Target, a putative PIN-family toxin component from unclassified Elusimicrobiota (possibly a single domain of it): MVRVVLDTNVFISMLLKSRNCLKIRETFLNNLFEVIISPNLMREFLLTVRKEKFKDIFSRREIENLIELINTDMALIIPEEKISICRDSADNIILECAAAGKADFIVTGDNDLLALKSFRKIRIITPINFLKIL

Starting binder, a nanobody: QVKLEESGGGLVQAGGSLRLSCAASGRSLIFDDNGWFRQTPGKERELVAAIELFGIGTHYADSVKGRFTISRDNAKSTVYLQMNSLKPEDTAVYYCAARDIAFGELYWGPGTQVTVSS

This is the structural model for those sequences.
Amino acid sequence: MVRVVLDTNVFISMLLKSRNCLKIRETFLNNLFEVIISPNLMREFLLTVRKEKFKDIFSRREIENLIELINTDMALIIPEEKISICRDSADNIILECAAAGKADFIVTGDNDLLALKSFRKIRIITPINFLKIL
Amino acid sequence: QVKLEESGGGLVQAGGSLRLSCAASGRSLIFDDNGWFRQTPGKERELVAAIELFGIGTHYADSVKGRFTISRDNAKSTVYLQMNSLKPEDTAVYYCAARDIAFGELYWGPGTQVTVSS
């Protein structure tokens, strides 16, 4: 089973109804890959969805439905290794989750992560390129 | 919307132990930060112990370190406070709290009295 870490912005893009990210969600619901999440990555998503710029864009119900999906269908991994190769701590949190979860892919639109191309055999790819390999 | 209810309080002699429980209904606590607070008459509520989302990561007030343990059973949506080596100064009303990270909302239980006699 393919194991994947989704960047926080992929979850945000699902709430924004992005075509590619909604397709990723659909493919996940069809059991074509396993999503891995960590406490720090989940906290980042929860804090991001609360940001002022999203205040009137996401309904409470939509946020609750995505949180329930994460709670019931995603694999929790608790990283013990600190990774600090990126300037942005949010990017290092993604690397920590992926390494601890033995992920095959990190799906992100973040250019700093994408510039790495891979990390410890974990491929770092865009949402559109991830959809092409499914 | 979460509803919290504490239990397990009561009267105990100094040096004894109590286990407080806080049951949540209405939704899961797995994505909340939780805490136990206590209050004596005439004073503000003070944090006793906190546990982070997923039930990992704990924090304690200096006055209870080594004596109290916070834990969470995510499947039962229940937060616990194991209180050992109790002292008369631990006498207070103990409140369970949940902080909803996604919406920034703070919820409290009605509280349970703990009385430690010398």

The site is mostly helical. It combines nonpolar target residues (Pro39, Met42, Leu46, Leu47, Ile63, Ile67) with polar ones (Asn40, Arg43, Arg50, Arg60, Glu64, Asn71), while Leu76 and Ile78 lie in a loop. Numbering is sequential along each chain, with no antibody scheme.

All structures and outcomes here are computed predictions, not measurements. Each step alters the best binder so far, called the parent sequence. Substitutions are always in the nanobody, and the residues they touch belong to the target.

Q: Ala102, in CDR3, rests against the target's Leu46. Is the Ala102Tyr variant predicted to out-bind the parent sequence?

A: No, it falls far short, and the model cannot place it reliably. A bulky ring probably has no room where a methyl group sat.

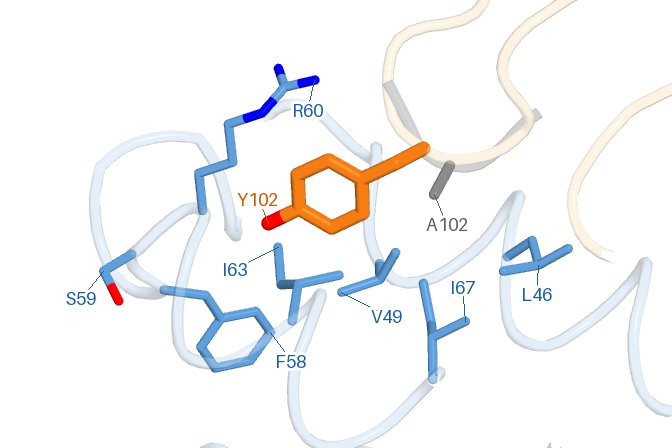
Ala102Tyr overlaid on the parent's pose near Leu46, Ile63 and Ile67, with the old side chain gray, the new one orange and target residues blue. Dashes in these pictures mark polar contacts in a single prediction; the text goes by what most predictions agree on, which may be fewer bonds.

Q: Ile101, in CDR3, contacts Leu46 and Leu47, and its backbone hydrogen-bonds to Arg50. Which is expected to bind more strongly, Ile101Leu or the parent sequence?

A: The parent. Leucine keeps Leu46 and the hydrogen bond but loses Leu47. Isoleucine branches right next to the backbone, a shape that may suit this loop better.

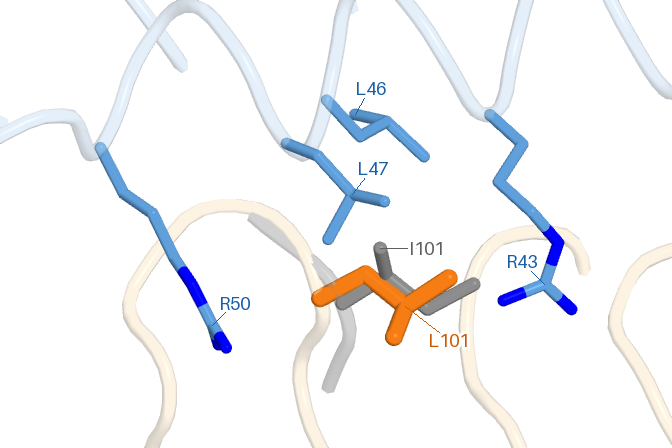
Ile101Leu beside Leu46, Leu47 and Arg50.

Q: What is the net predicted effect of Ala102Gly, which removes the methyl group lying against Leu46?

A: A large loss in binding, with no dependable pose. Glycine gives up the contact and may loosen the loop. Taken with tyrosine, this suggests the position needs a small side chain.

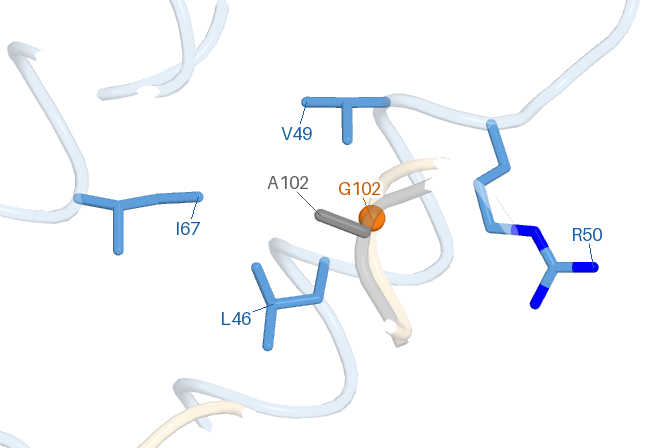
Ala102Gly near Leu46, Val49 and Ile67.

Q: Asp100, in CDR3, only grazes Arg50 and Arg60. Is Asp100Glu enhancing, neutral or detrimental to predicted affinity?

A: Enhancing, and it joins the parent sequence. Glu100 forms a salt bridge with Arg60, probably thanks to its extra methylene. The gain comes even though the binder's Glu105 loses its own bridge to Arg60 and like charges draw close: Glu100 to the target's Glu64, and the binder's Arg27 to Arg60.

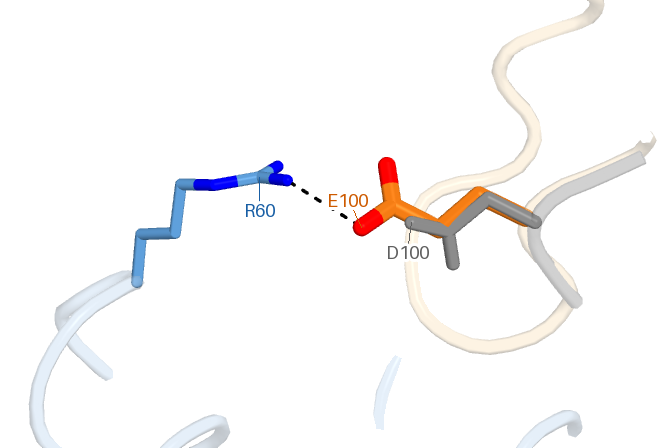
Asp100Glu with the target's Arg60.

Q: Phe103, in CDR3, lies against Arg60, Ile63 and Glu64. If I introduce Phe103Tyr, does predicted binding go down?

A: Yes, it drops sharply, and no trustworthy complex emerges. The added hydroxyl may be crowded, or buried without a partner.

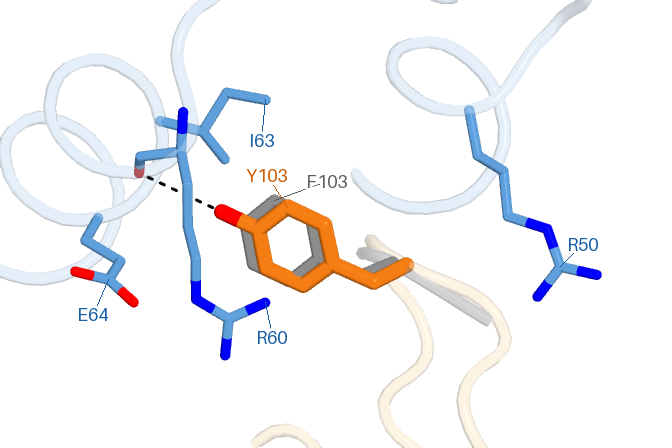
Phe103Tyr near Arg60, Ile63 and Glu64.

Q: Ile56, in CDR2, touches Ile78 in the parent sequence. Can Ile56Leu do better in the model?

A: No, it falls short. Leucine meets Pro39 instead of Ile78. Both contacts are nonpolar, so the exchange alone does not explain the loss.

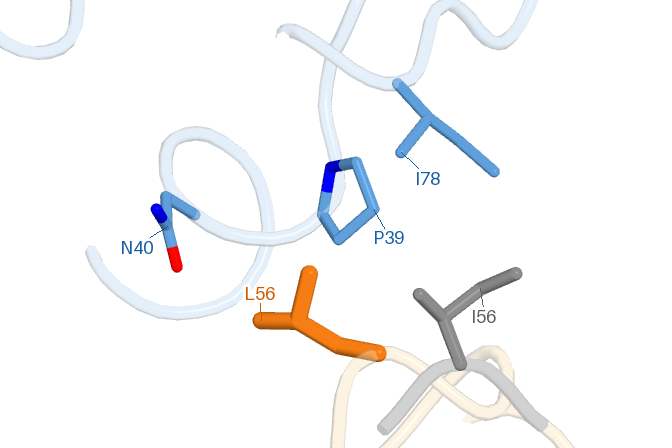
Ile56Leu with Pro39, Asn40 and Ile78.

Q: Gly104, in CDR3, hardly reaches Arg50. How does Gly104Asp rank against the parent sequence in predicted binding?

A: The variant appears stronger and becomes the parent. Asp104 lies against Arg50 and forms a salt bridge with it, the likely source of the gain. Glu105 also regains Arg60, and the binder's Arg27 moves away from that arginine, although Phe31 and Ala102 ease off Leu46.

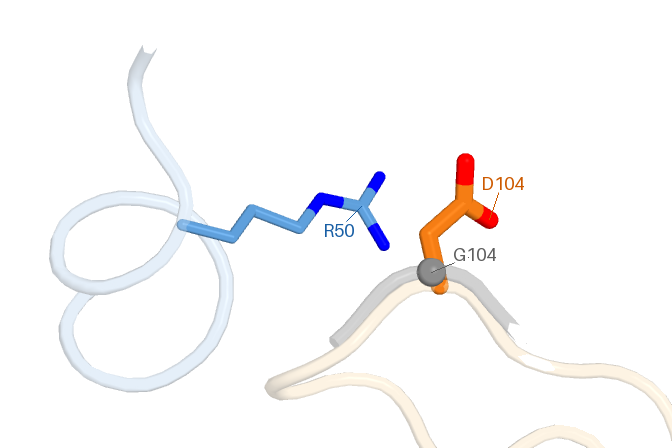
Gly104Asp with the target's Arg50.

Q: Phe54, in CDR2, covers Pro39, Met42, Met74 and Leu76. Ala102 now only brushes Leu46 and its neighbors, and Asp104 pairs with Arg50. What net effect is computed for Phe54Leu/Ala102Tyr/Asp104Tyr?

A: A large loss, with no reliable placement. Ala102Tyr was damaging alone and may be enough to explain it, so little can be said about the other two.

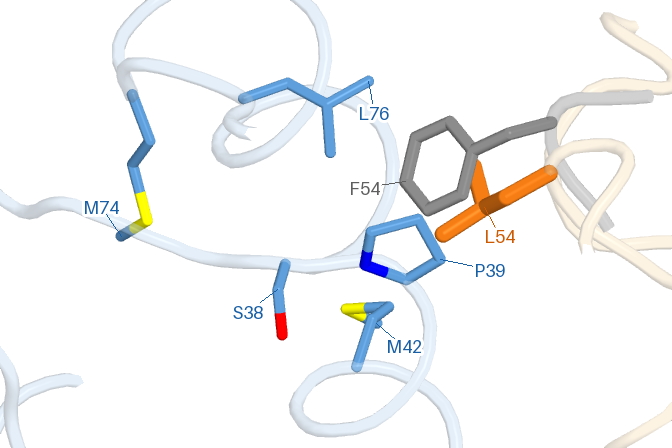
Phe54Leu near Pro39, Met42, Met74 and Leu76.

Q: Ile101 still holds Leu46 and Leu47, with its backbone bonded to Arg50. Does the prediction class Ile101Phe as enhancing, neutral or detrimental?

A: Strongly detrimental. The ring keeps those contacts and adds Arg43, but the binder's Asp33 loses its salt bridge to that arginine. Leu53 also leaves Met42, and Ile56 leaves Ile78. The extra bulk seems to disturb the neighboring loops' fit.

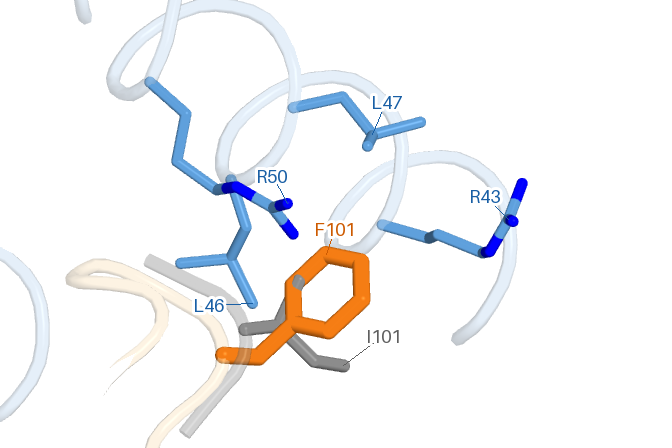
Ile101Phe among Arg43, Leu46, Leu47 and Arg50.

Q: Phe31, in CDR1, sits on Met42, Ile67, Asn71 and Met74. If I introduce Phe31Ile, is binding expected to go down?

A: No, it holds about steady, and the parent is kept. Isoleucine retains Met42 and Ile67 and trades Asn71 and Met74 for Leu46. This patch apparently accepts a hydrophobic side chain without a ring.

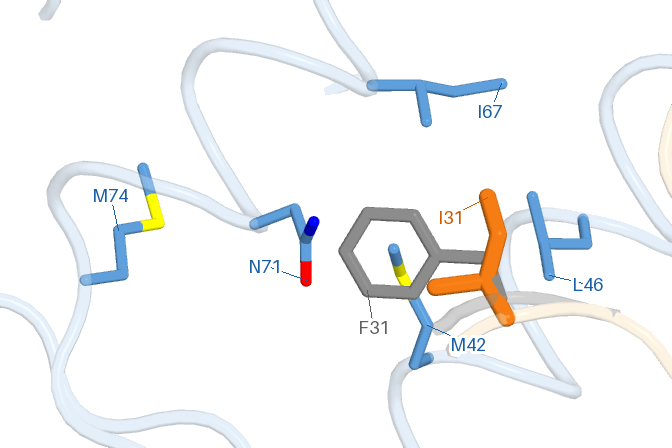
Phe31Ile with Met42, Leu46, Ile67 and Asn71.

Q: At the same patch, can Phe31Lys out-bind the parent sequence in the model?

A: No, it falls far short. Lysine keeps only Ile67. A charged, flexible side chain is probably a poor cover for this largely oily surface.

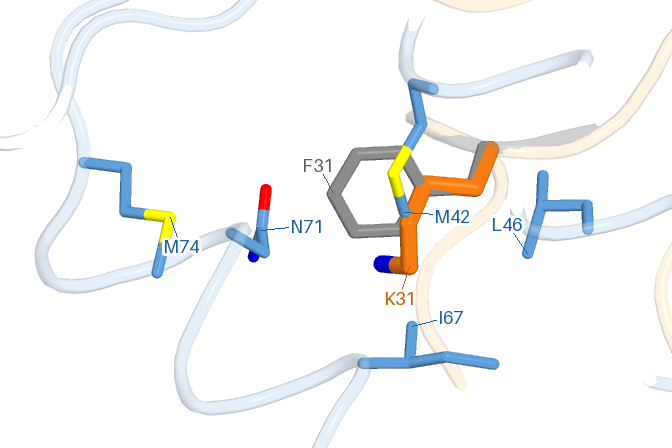
Phe31Lys near Met42, Ile67 and Asn71.

Q: Phe31 and Phe54 share Met42 and Met74, while Phe103 lies on Arg60, Ile63 and Glu64. Which is predicted to bind more strongly, Phe31His/Phe54Met/Phe103Trp or the parent sequence?

A: The parent, by a wide margin. His31 gains Leu46 and a hydrogen bond to Asn71, but it and Met54 both lose Met74. Trp103 loses Glu64, and Ile56 slips off Ile78. Poorer packing may outweigh the new bond, though no single substitution can be blamed.

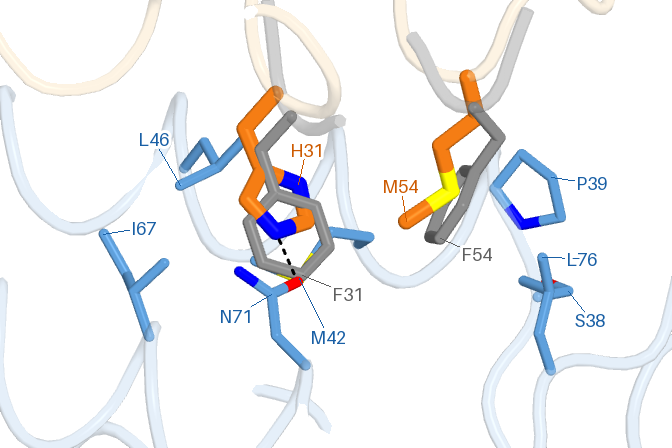
Phe31His and Phe54Met near Pro39, Met42, Asn71 and Leu76.

Q: Phe31 occupies the Met42 patch, Leu53 in CDR2 touches Met42 and Arg43, and Ile101 touches Leu46, Leu47 and Arg50. What is the net modelled effect of Phe31Trp/Leu53Phe/Ile101Val?

A: A gain in binding, and all three are carried forward. Trp31 lies on Met42 and Leu46 and hydrogen-bonds to Asn71, as its ring NH allows. Phe53 spans Pro39, Arg43 and Leu46. Val101 gives up Leu47 but keeps Leu46, the backbone bond and isoleucine's branching pattern.

Nearby, the binder's Glu52 settles against Arg43, Ile56 moves from Ile78 toward Asn40 and Arg43, and Phe54 leaves Met42. The larger rings may fill the site better, but the credit belongs to the set.

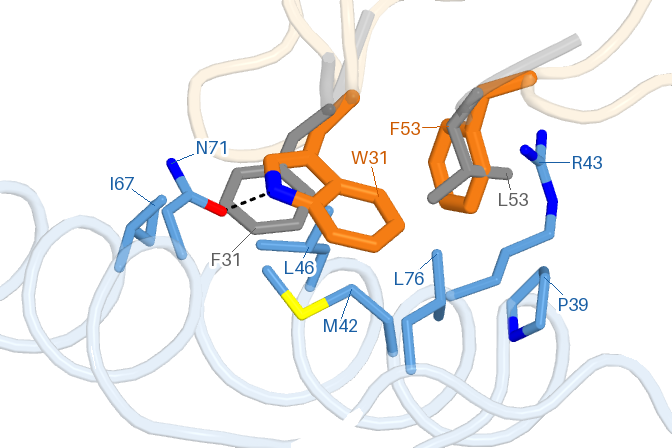
Phe31Trp and Leu53Phe with Pro39, Met42, Arg43, Leu46 and Asn71.

Q: Phe54 now rests on Pro39, Leu76 and Ile78. How should the predicted effect of Phe54His be classed?

A: Detrimental. Histidine keeps Pro39 but exchanges Leu76 and Ile78 for Asn40 and Arg43, while Ile56 loses Pro39, Asn40 and Arg43. The more polar ring likely suits the nonpolar loop residues less well.

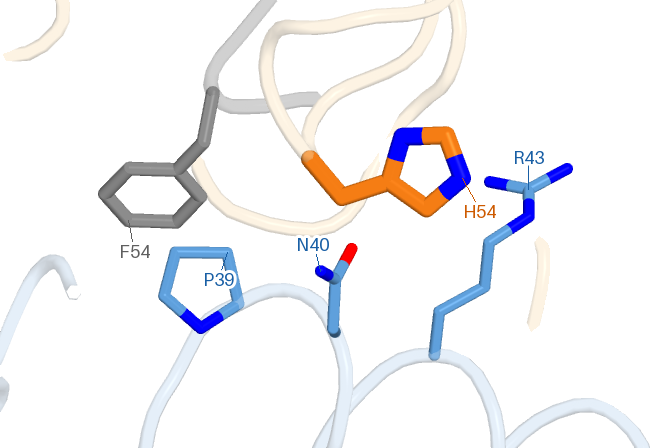
Phe54His near Pro39, Asn40 and Arg43, with the parent overlaid on the variant's pose.

Q: Asp33, in CDR1, pairs with Arg43, Phe103 lies on Arg60, Ile63 and Glu64, and Asp104 pairs with Arg50. If I introduce Asp33Glu/Phe103Met/Asp104Tyr, does computed binding go down?

A: Yes, steeply, and the binder's position becomes uncertain. Removing both the ring at 103 and the charge at 104 is a plausible cause, but their effects cannot be separated from each other or from Asp33Glu.

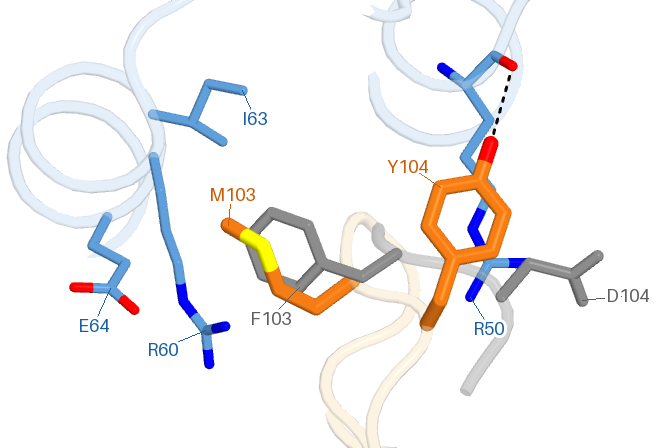
Phe103Met and Asp104Tyr near Arg50, Arg60, Ile63 and Glu64.

Q: With Asp33 salt-bridged to Arg43 in the parent sequence, is Asp33Gln predicted to out-bind it?

A: No, it falls short. Neutral glutamine scarcely meets Arg43, and a new contact between Val101 and Leu47 does not compensate. The negative charge probably matters here.

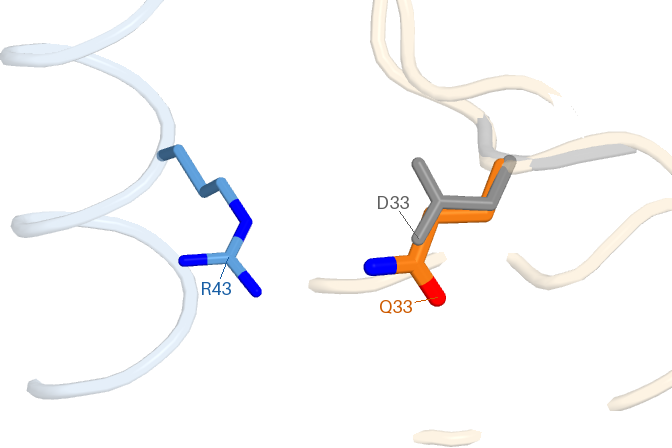
Asp33Gln with the target's Arg43.

Q: Trp31 contacts Met42 and Leu46 and hydrogen-bonds to Asn71. Which should bind more strongly according to the model, Trp31Arg or the parent sequence?

A: The parent, by far. Arginine touches Leu46 and Ile67 but loses Met42 and Asn71. Although Val101 gains Leu47, Glu52 parts from Arg43 and Phe53 from Pro39. As with lysine, positive charge seems ill suited to this patch.

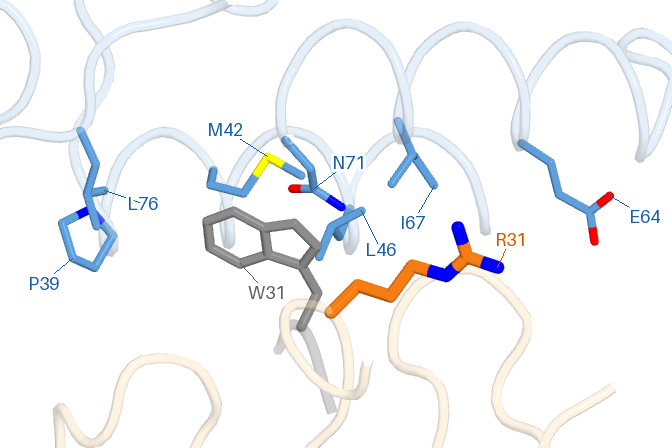
Trp31Arg near Met42, Leu46, Ile67 and Asn71.

Q: Glu52, in CDR2, forms a salt bridge with Arg43, Ala102 lightly touches Leu46 and its neighbors, and Glu105, in CDR3, pairs with Arg60. What net effect is predicted for Glu52Trp/Ala102Gly/Glu105Tyr?

A: A large loss, with no convincing pose. Ala102Gly did as much alone. Removing acidic partners from Arg43 and Arg60 may add to it, but this step cannot show that.

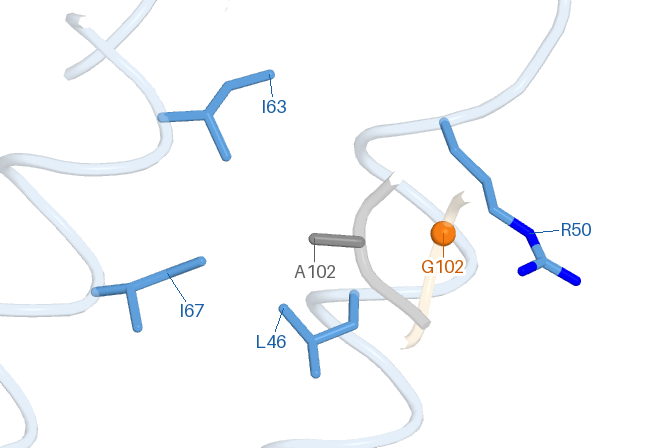
Ala102Gly overlaid on the parent's pose near Leu46, Arg50, Ile63 and Ile67.

The best design overall carries Phe31Trp/Leu53Phe/Asp100Glu/Ile101Val/Gly104Asp. Its interface is modelled with confidence, and it is predicted to bind far better than the starting nanobody.

Final sequence: QVKLEESGGGLVQAGGSLRLSCAASGRSLIWDDNGWFRQTPGKERELVAAIEFFGIGTHYADSVKGRFTISRDNAKSTVYLQMNSLKPEDTAVYYCAAREVAFDELYWGPGTQVTVSS

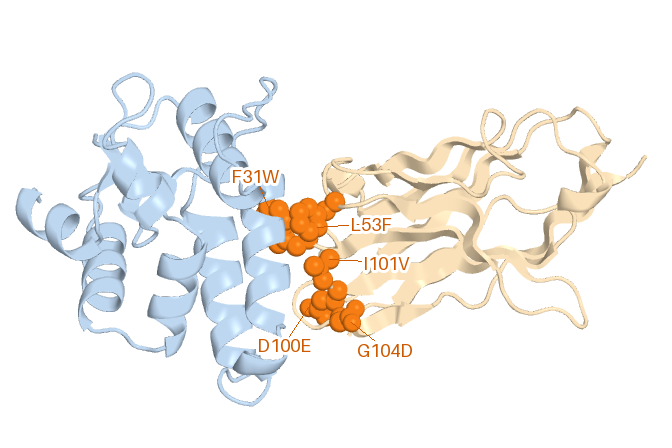
The final complex, with the target pale blue, the binder pale orange and side chains that differ from the start as orange spheres.

For this target, the predictions favor acidic partners for its arginines: the binder's Asp33 and Glu52 for Arg43, Asp104 for Arg50, and Glu100 and Glu105 for Arg60. Single substitutions support the choices at 33, 100 and 104 most directly.

They also favor hydrophobic cover. Binder position 31 needs a sizable, mostly nonpolar side chain over Met42 and Leu46, and tryptophan there also bonds to Asn71. Phe53, Phe54 and Ile56 gather around the target's Pro39, with Phe54 reaching Leu76 and Ile78. In CDR3, the preferred residues are valine or isoleucine at 101, alanine at 102 and phenylalanine at 103.

The predictions argue against positive charge at 31, loss of the acid at 33, histidine at 54, leucine at 56, leucine or phenylalanine at 101, glycine or tyrosine at 102, and even an added hydroxyl at 103.